The target is a Clan AA aspartic protease from the TACK group.

Target sequence: MGRLYRASSCLKYRESLLSPAPVLRLKFYNVLGEEFPEEFEAPLDTGFEGSIMVTARDYEFFAVGELPRDYWRRYKTITGTIIMRVARAVVVASNKRIETYIEAPVFGIGKRLIGREFLKELVVILDGPDSSCCVGKIEAENAASLEP

Starting minibinder sequence: QESEREEDERRLDELYEERYRLNQEKYRVRMRLKRDPGDREDQRLLREIERALERVRAALAEVREAMEQ

Predicted complex (target, then binder):
Amino acid sequence: MGRLYRASSCLKYRESLLSPAPVLRLKFYNVLGEEFPEEFEAPLDTGFEGSIMVTARDYEFFAVGELPRDYWRRYKTITGTIIMRVARAVVVASNKRIETYIEAPVFGIGKRLIGREFLKELVVILDGPDSSCCVGKIEAENAASLEP
Amino acid sequence: QESEREEDERRLDELYEERYRLNQEKYRVRMRLKRDPGDREDQRLLREIERALERVRAALAEVREAMEQ
């Protein structure tokens, strides 16, 4: 028997080109402890190796925590290499405080995506029949206490 | 053409390096101001840093626009 999980913080999938996409809603803080003033919602993308991609406009809020260029990231795509600026940030998801990075391309507008580096910090539950994306918690050792 | 591109790329690199330095200084000043919010020298220094960051941001926008043509 594996671990027992309880779903929380659920959002319905969002419309996309072919199939609805799972999304998460996150709170961010920059290195100064200032909260990002907009609601942040982004689809999950397990094909993105990095943490959280944001738009160039979003990134300005985090630039005070930007890393030296030596730590900027490169991603190979079928059309070439994309260079990503990287800044430190703190994310709060389901009351868990996570220190991580946010990334935006050097050129172009960018987009909002949640990648594998960030997802390793969460249990995420994709409920296809309900079209719900939830953050999960491991049940306490008293799993039997779920009985009425 | 090619020489202009190389100059633009060098200018872009210099601007990003300056932005990094200014942001490091901004961080240090802001952390001092958290401990002593009334420090008038740090308040003045923060305003100067923010003005410099605005100039760098504008310069970056100009270089990026030129490189897209």
């Amino acid at each position: 028997m594996g671990r027992l999980y309880r779903a929380s913080s659920c959002l319905k999938y969002r419309e996309s080109l072919l199939s609805p996409a799972p999304v998460l809603r996150l709170k961010f803080y920059n290195v100064l402890g200032e909260e990002f003033p907009e609601e942040f919602e982004a689809p999950l993308d397990t094909g993105f190796e990095g943490s959280i991609m944001v738009t160039a406009r979003d990134y300005e809020f985090f630039a005070v925590g930007e890393l030296p260029r030596d730590y900027w990231r490169r991603y190979k795509t079928i059309t070439g290499t994309i260079i990503m600026r990287v800044a430190r940030a703190v994310v709060v998801a389901s009351n868990k405080r996570i220190e991580t990075y946010i990334e935006a391309p050097v050129f172009g507008i960018g987009k909002r995506l949640i990648g594998r580096e960030f997802l390793k910090e969460l249990v995420v539950i994709l409920d296809g029949p309900d079209s719900s994306c939830c953050v999960g918690k491991i049940e306490a050792e008293n799993a039997a206490s779920l009985e009425p | 053409q090619e020489s202009e591109r190389e100059e633009d790329e060098r200018r872009l690199d210099e601007l990003y390096e300056e932005r990094y330095r200014l942001n490091q200084e901004k961080y240090r000043v802001r952390m001092r101001l958290k401990r002593d919010p009334g420090d008038r020298e740090d308040q003045r220094l923060l305003r100067e840093i923010e003005r410099a960051l605005e100039r760098v941001r504008a310069a970056l926008a100009e270089v990026r626009e030129a490189m897209e043509q």

Every structure and binding outcome described here was computed, and none was measured.

The first mutant, R30K in the binder's first helix, was predicted to bind about as well as the starting design. The arginine had rested against target L32 and formed a salt bridge with target E34, and lysine did both. Either long, positively charged side chain seemed adequate, and R30 stayed.

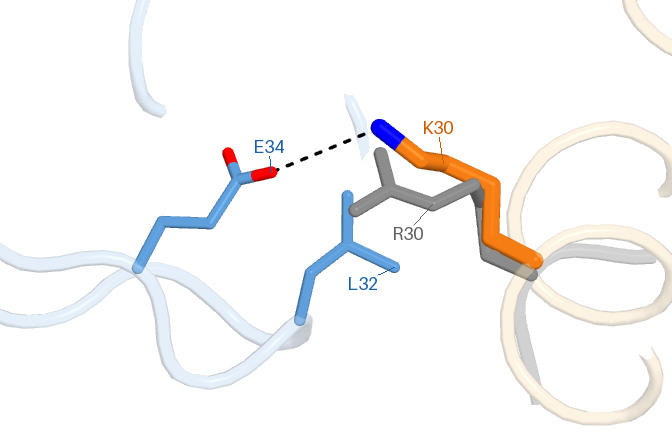
R30K beside target L32 and E34, with the old side chain in gray, the new one in orange and target residues in blue. Here and below, any dashes link polar atoms that lie close in one sampled model; the text follows the consensus of the predictions, so the two can differ.

Y27K, a turn earlier on that helix, weakened predicted binding. The tyrosine had covered V31 and L32 in a target loop, whereas the lysine mutant could not be placed reliably on the target. A charged group was probably a poor replacement for a ring lying against two hydrophobic side chains. The edit was dropped.

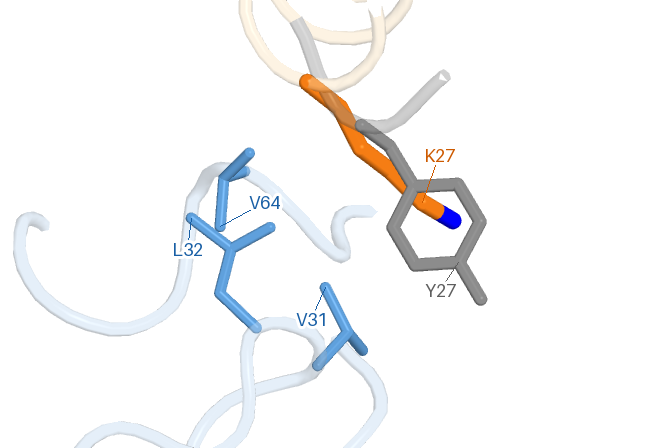
Y27K with target V31, L32 and V64.

With K34E, near the end of the binder's first helix, predicted affinity was essentially unchanged. The lysine had donated a hydrogen bond to the backbone of target L32, and the glutamate found no lasting partner. That bond apparently contributed little, since even a charge reversal was tolerated. The starting sequence remained the best design so far.

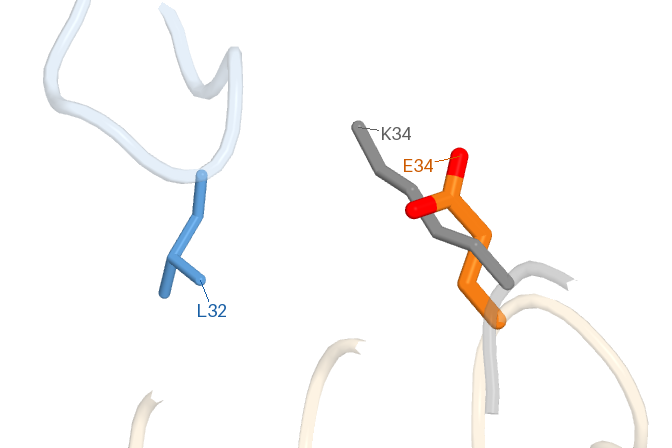
K34E with target L32.

The mutant combining Y16Q and N23W, both in the first helix, was predicted to bind far worse. Binder Y16 had sat against target W72, R85 and V106, while binder N23 had hydrogen-bonded to the backbone of target A63 and touched target V64. No dependable binding arrangement emerged for the mutant. Losing a broad aromatic surface could explain this, as could forcing a bulky indole into a small polar residue's place, but the effects could not be separated. Neither edit was kept.

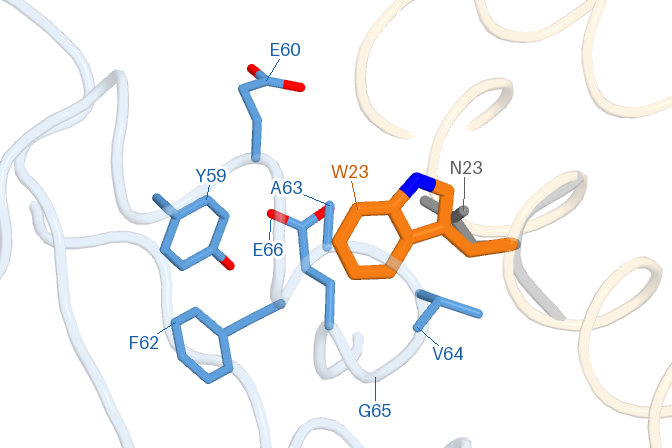
N23W, with the mutant laid onto the earlier design's pose, among target Y59, E60, F62, A63, V64, G65 and E66.

Y20F, midway along the first helix, made little difference to predicted binding. Phenylalanine lay against target loop residues L67 and P68 just as tyrosine had. This suggested that the ring supplied the useful contact with these nonpolar side chains and that the hydroxyl was dispensable. The binder retained Y20.

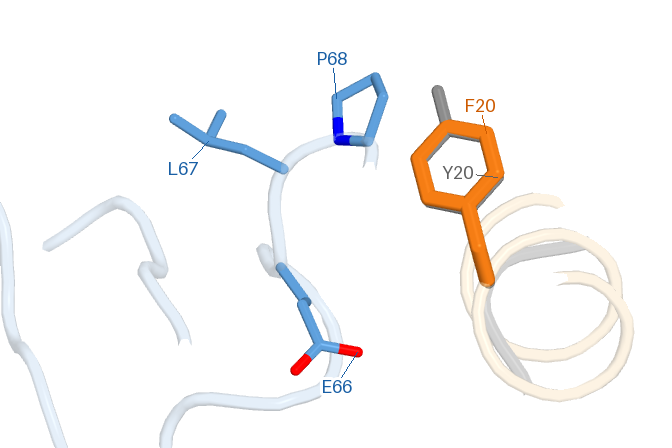
Y20F next to target E66, L67 and P68.

The K34M mutant also had about the same predicted affinity as the best design so far. Methionine only grazed target L32 and could not reproduce the lysine's hydrogen bond to its backbone. With positive, negative and nonpolar side chains faring alike, binder position 34 looked peripheral, and the lysine stayed.

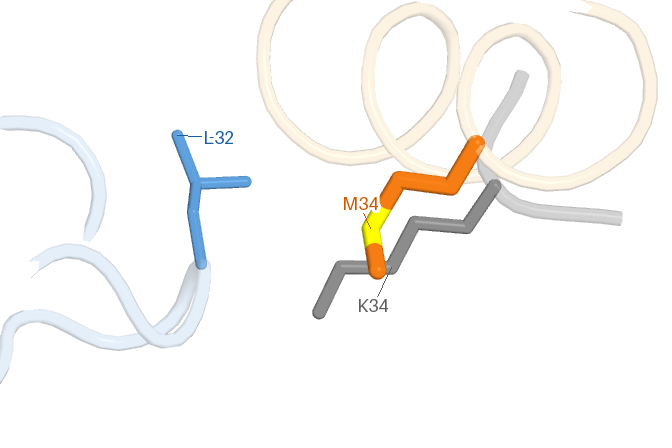
K34M next to target L32.

Y27I increased predicted affinity. Where tyrosine had contacted target V31 and L32, isoleucine settled against target V64. The gain came even though binder K26 lost its contact with target V64 and binder K34 lost its hydrogen bond to target L32. Taken with Y27K, this suggested that the patch preferred a nonpolar residue, and that a compact, branched one fitted better than a large ring. This mutant became the best design so far.

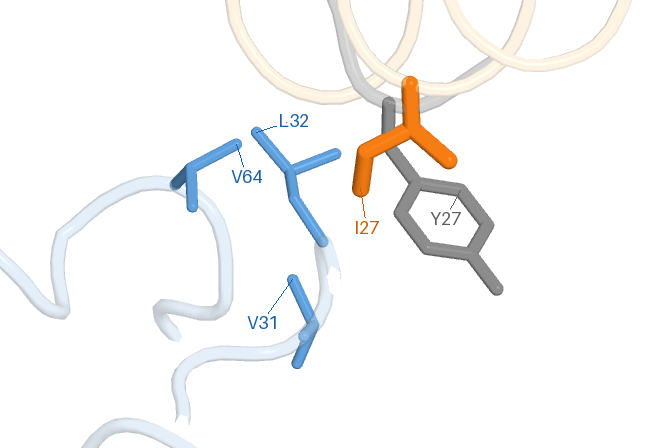
Y27I among target V31, L32 and V64.

Adding R64K and M67I in the binder's second helix made predicted binding stronger. Like the arginine, binder K64 touched target F107 and lay near the similarly charged target R85, but it also donated a hydrogen bond to the backbone of target V106. Binder I67 kept the methionine's contact with target F107. The new bond or a less flexible hydrophobic partner for the ring may have helped, though neither edit was tested alone. Both were carried forward with Y27I.

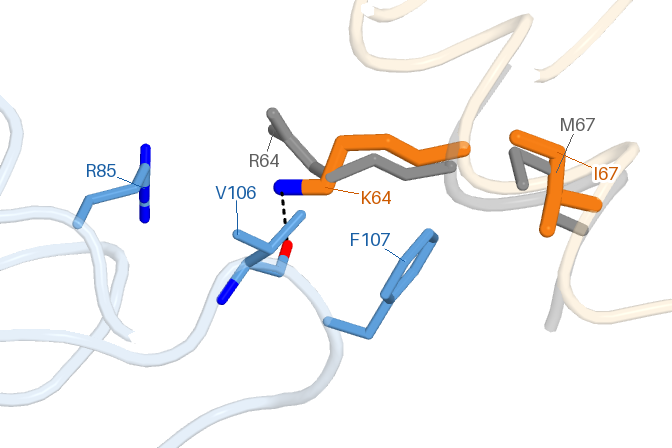
R64K and M67I with target R85, V106 and F107.

D13S in the first helix, paired with K64E in the second, left predicted binding about level. Serine gave up the aspartate's salt bridge to target R69 and scarcely reached that residue. Glutamate still touched target F107, losing the hydrogen bond to target V106 but removing a positive charge near target R85. Elsewhere, binder Y16 traded target R85 and V106 for R69, binder M31 met target L32, and binder R19 lost its salt bridge to target E60. Gains and losses may have cancelled, and the pair was not adopted.

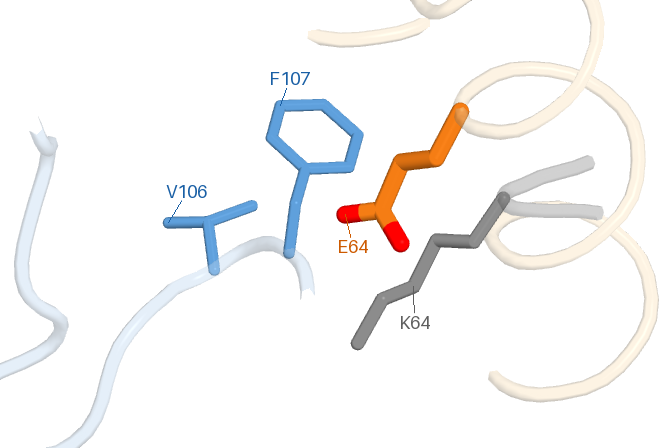
K64E beside target V106 and F107.

R19P sharply decreased predicted affinity. Binder R19 had formed salt bridges with target E60 and E66 while lying close to target R85, and proline held no consistent contact. Binder I27 also lost a contact it had by then made with target V31, and a new salt bridge from binder E9 to target R74 did not compensate. Proline lacks the backbone amide hydrogen needed within a helix, so it may have distorted the helix bearing most of the interface. It was discarded.

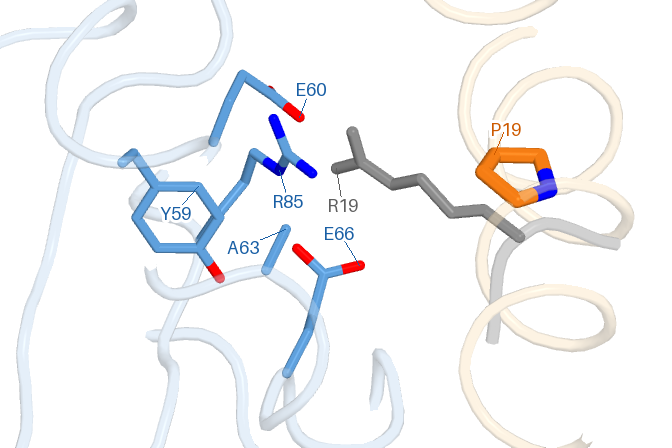
R19P with target Y59, E60, A63, E66 and R85.

Together, R19V and N23K gave much weaker predicted binding. The mutant had no trustworthy placement, leaving its contacts unknown. Valine removed the arginine's charge and is a poor helix former, while lysine replaced the short amide that had bonded to the backbone of target A63. Either edit could have been responsible, and both were set aside.

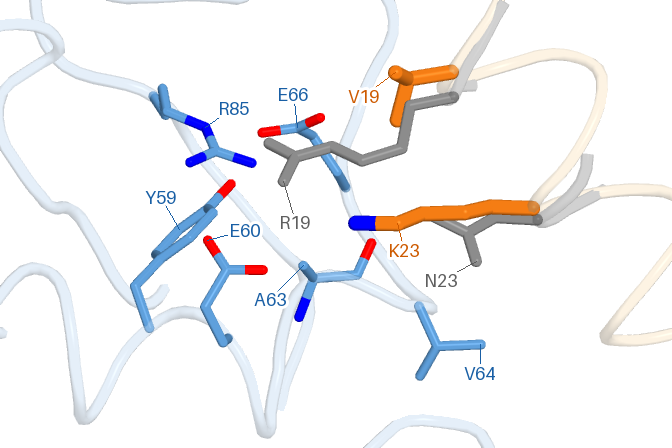
N23K and R19V among target Y59, E60, A63, V64, E66 and R85.

A mutant carrying N23T and, near the end of the second helix, E68L was predicted to bind far worse. Binder N23 had engaged target A63 and V64, and binder E68 had leaned on target F107, but the mutant's position on the target was uncertain. Threonine may have been too short to preserve the backbone hydrogen bond. The pair was rejected, and binder N23 looked increasingly sensitive, although each replacement had come with another edit.

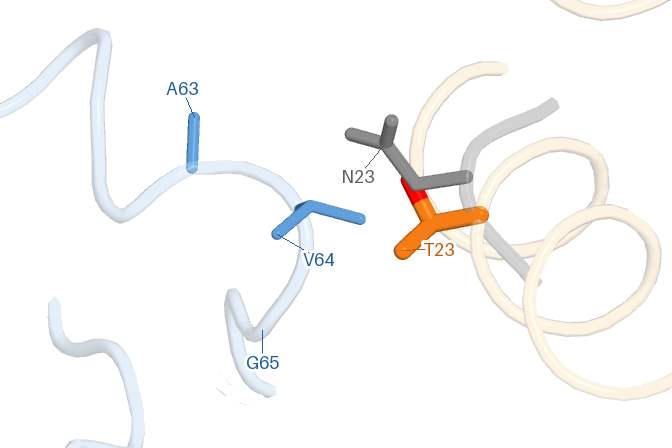
N23T beside target A63, V64 and G65.

R30K, now made on the design containing Y27I, R64K and M67I, again left predicted affinity about the same. Lysine preserved the contact with target L32 and the salt bridge to target E34, and binder Y16 gained a contact with target R69. The two basic residues thus appeared interchangeable in both backgrounds, and arginine remained.

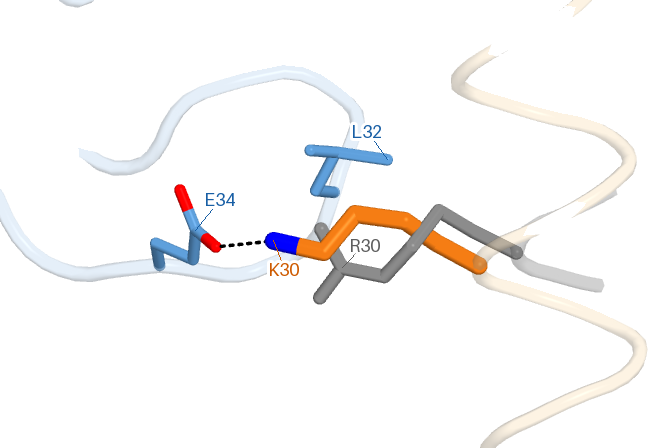
R30K with target L32 and E34.

R19Y in the first helix and R57Q in the second produced no clear change in predicted binding. The binder nevertheless shifted on the target. Tyrosine lay against target W72 and V106 in place of the arginine's salt bridges. Binder R57 had only brushed target E60, whereas glutamine hydrogen-bonded to the backbone of target V106 and touched F107. Binder Y16 moved from target W72 and R85 to I83, binder Y20 gained target R69 and W72, and binder D13 no longer nestled against R69. One set of contacts seemed to have been exchanged for a comparable one, and neither edit was retained.

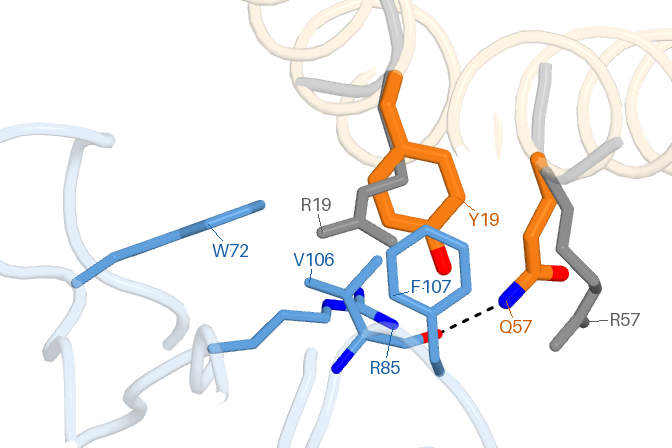
R19Y and R57Q, with the old binder laid onto the new pose, near target W72, R85, V106 and F107.

R19L made predicted binding much stronger. Leucine surrendered the salt bridges to target E60 and E66 and only skimmed target E66 and R85, so new contacts did not explain the gain. Removing a positive charge beside target R85 may have outweighed the lost bridges, with leucine also supporting the helix well. Charge removal was evidently no guarantee: proline probably disrupted the helix, and the valine and tyrosine mutants, each with a second edit, had brought no gain. R19L joined the best design so far.

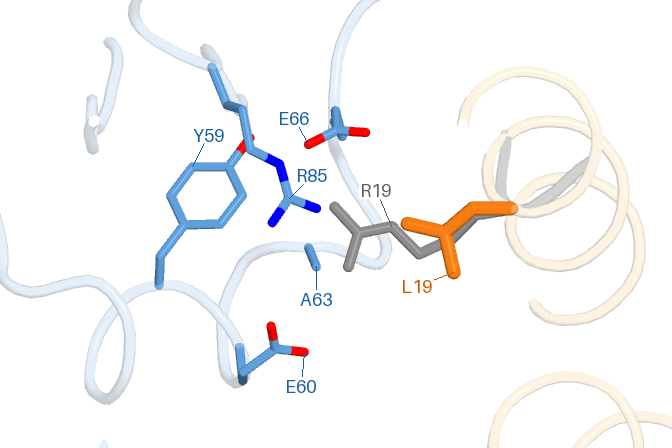
R19L among target Y59, E60, A63, E66 and R85.

With K26Y in the first helix, predicted affinity held steady. The lysine was by then back in contact with target V64, and tyrosine reached both that residue and target L32. Covering more of this hydrophobic patch brought no evident benefit, so K26 stayed.

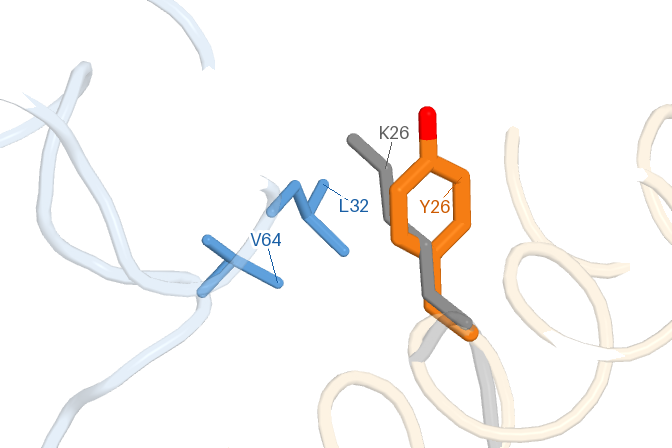
K26Y next to target L32 and V64.

The mutant with Y16I and E68V showed a large decrease in predicted affinity. Binder Y16 had been surrounded by target R69, W72, R85 and V106, and binder E68 had touched target F107; after the edits, no reliable complex was obtained. An aromatic ring suits tryptophan and arginine neighbours through stacking and cation–π interactions, which isoleucine cannot offer. Valine might also have unsettled the end of the second helix, so the cause remained open. Both edits were dropped.

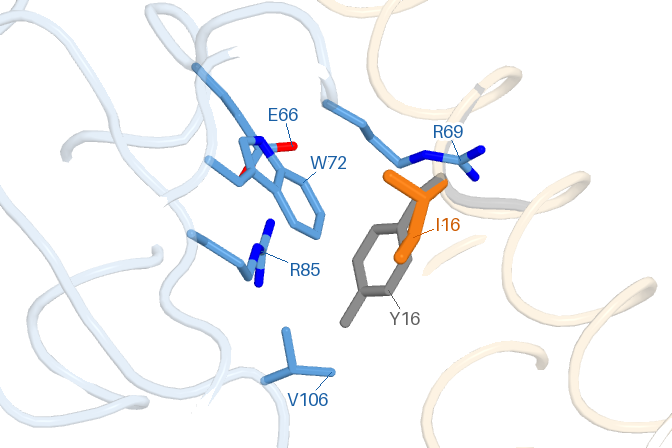
Y16I, with the mutant laid onto the earlier design's pose, among target E66, R69, W72, R85 and V106.

The best design overall carried R19L, Y27I, R64K and M67I. It had a confidently modelled interface and was predicted to bind far better than the start.

Final sequence: QESEREEDERRLDELYEELYRLNQEKIRVRMRLKRDPGDREDQRLLREIERALERVRAALAEVKEAIEQ

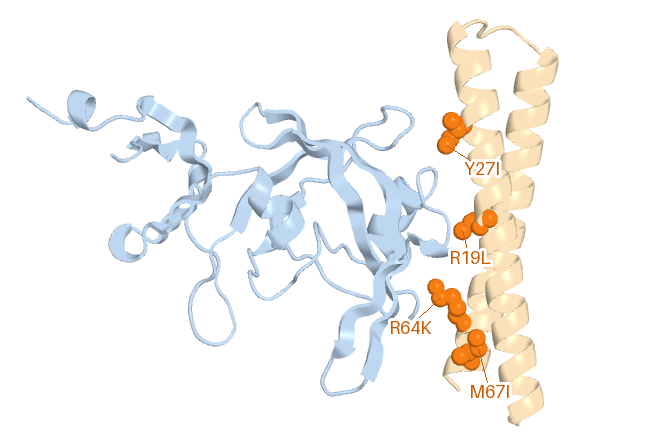
The whole final complex, with the target in pale blue, the binder in pale orange and the side chains that differ from the start as orange spheres.

Against this target, the predictions favored an intact first helix carrying most of the interface. Along it, binder Y16 sat among target R69, W72, R85 and V106, an aromatic ring at position 20 covered target L67 and P68, and the small amide of N23 bonded to the backbone of target A63. The clearest single preferences were leucine over arginine at binder position 19, near target R85, and isoleucine at position 27, against target V31 and V64. At the edges, binder D13 and E17 paired with target R69, and either arginine or lysine at position 30 paired with target E34. On the second helix, K64 and I67 were favored together at the target's V106 and F107 loop, with binder E68 alongside.

The predictions argued against proline at binder position 19 and lysine at position 27. They also advised caution in replacing binder Y16, N23 or E68, since every mutant that did so was predicted to bind far worse, though always with two edits at once. The replacements tried at binder positions 26 and 34 made little difference.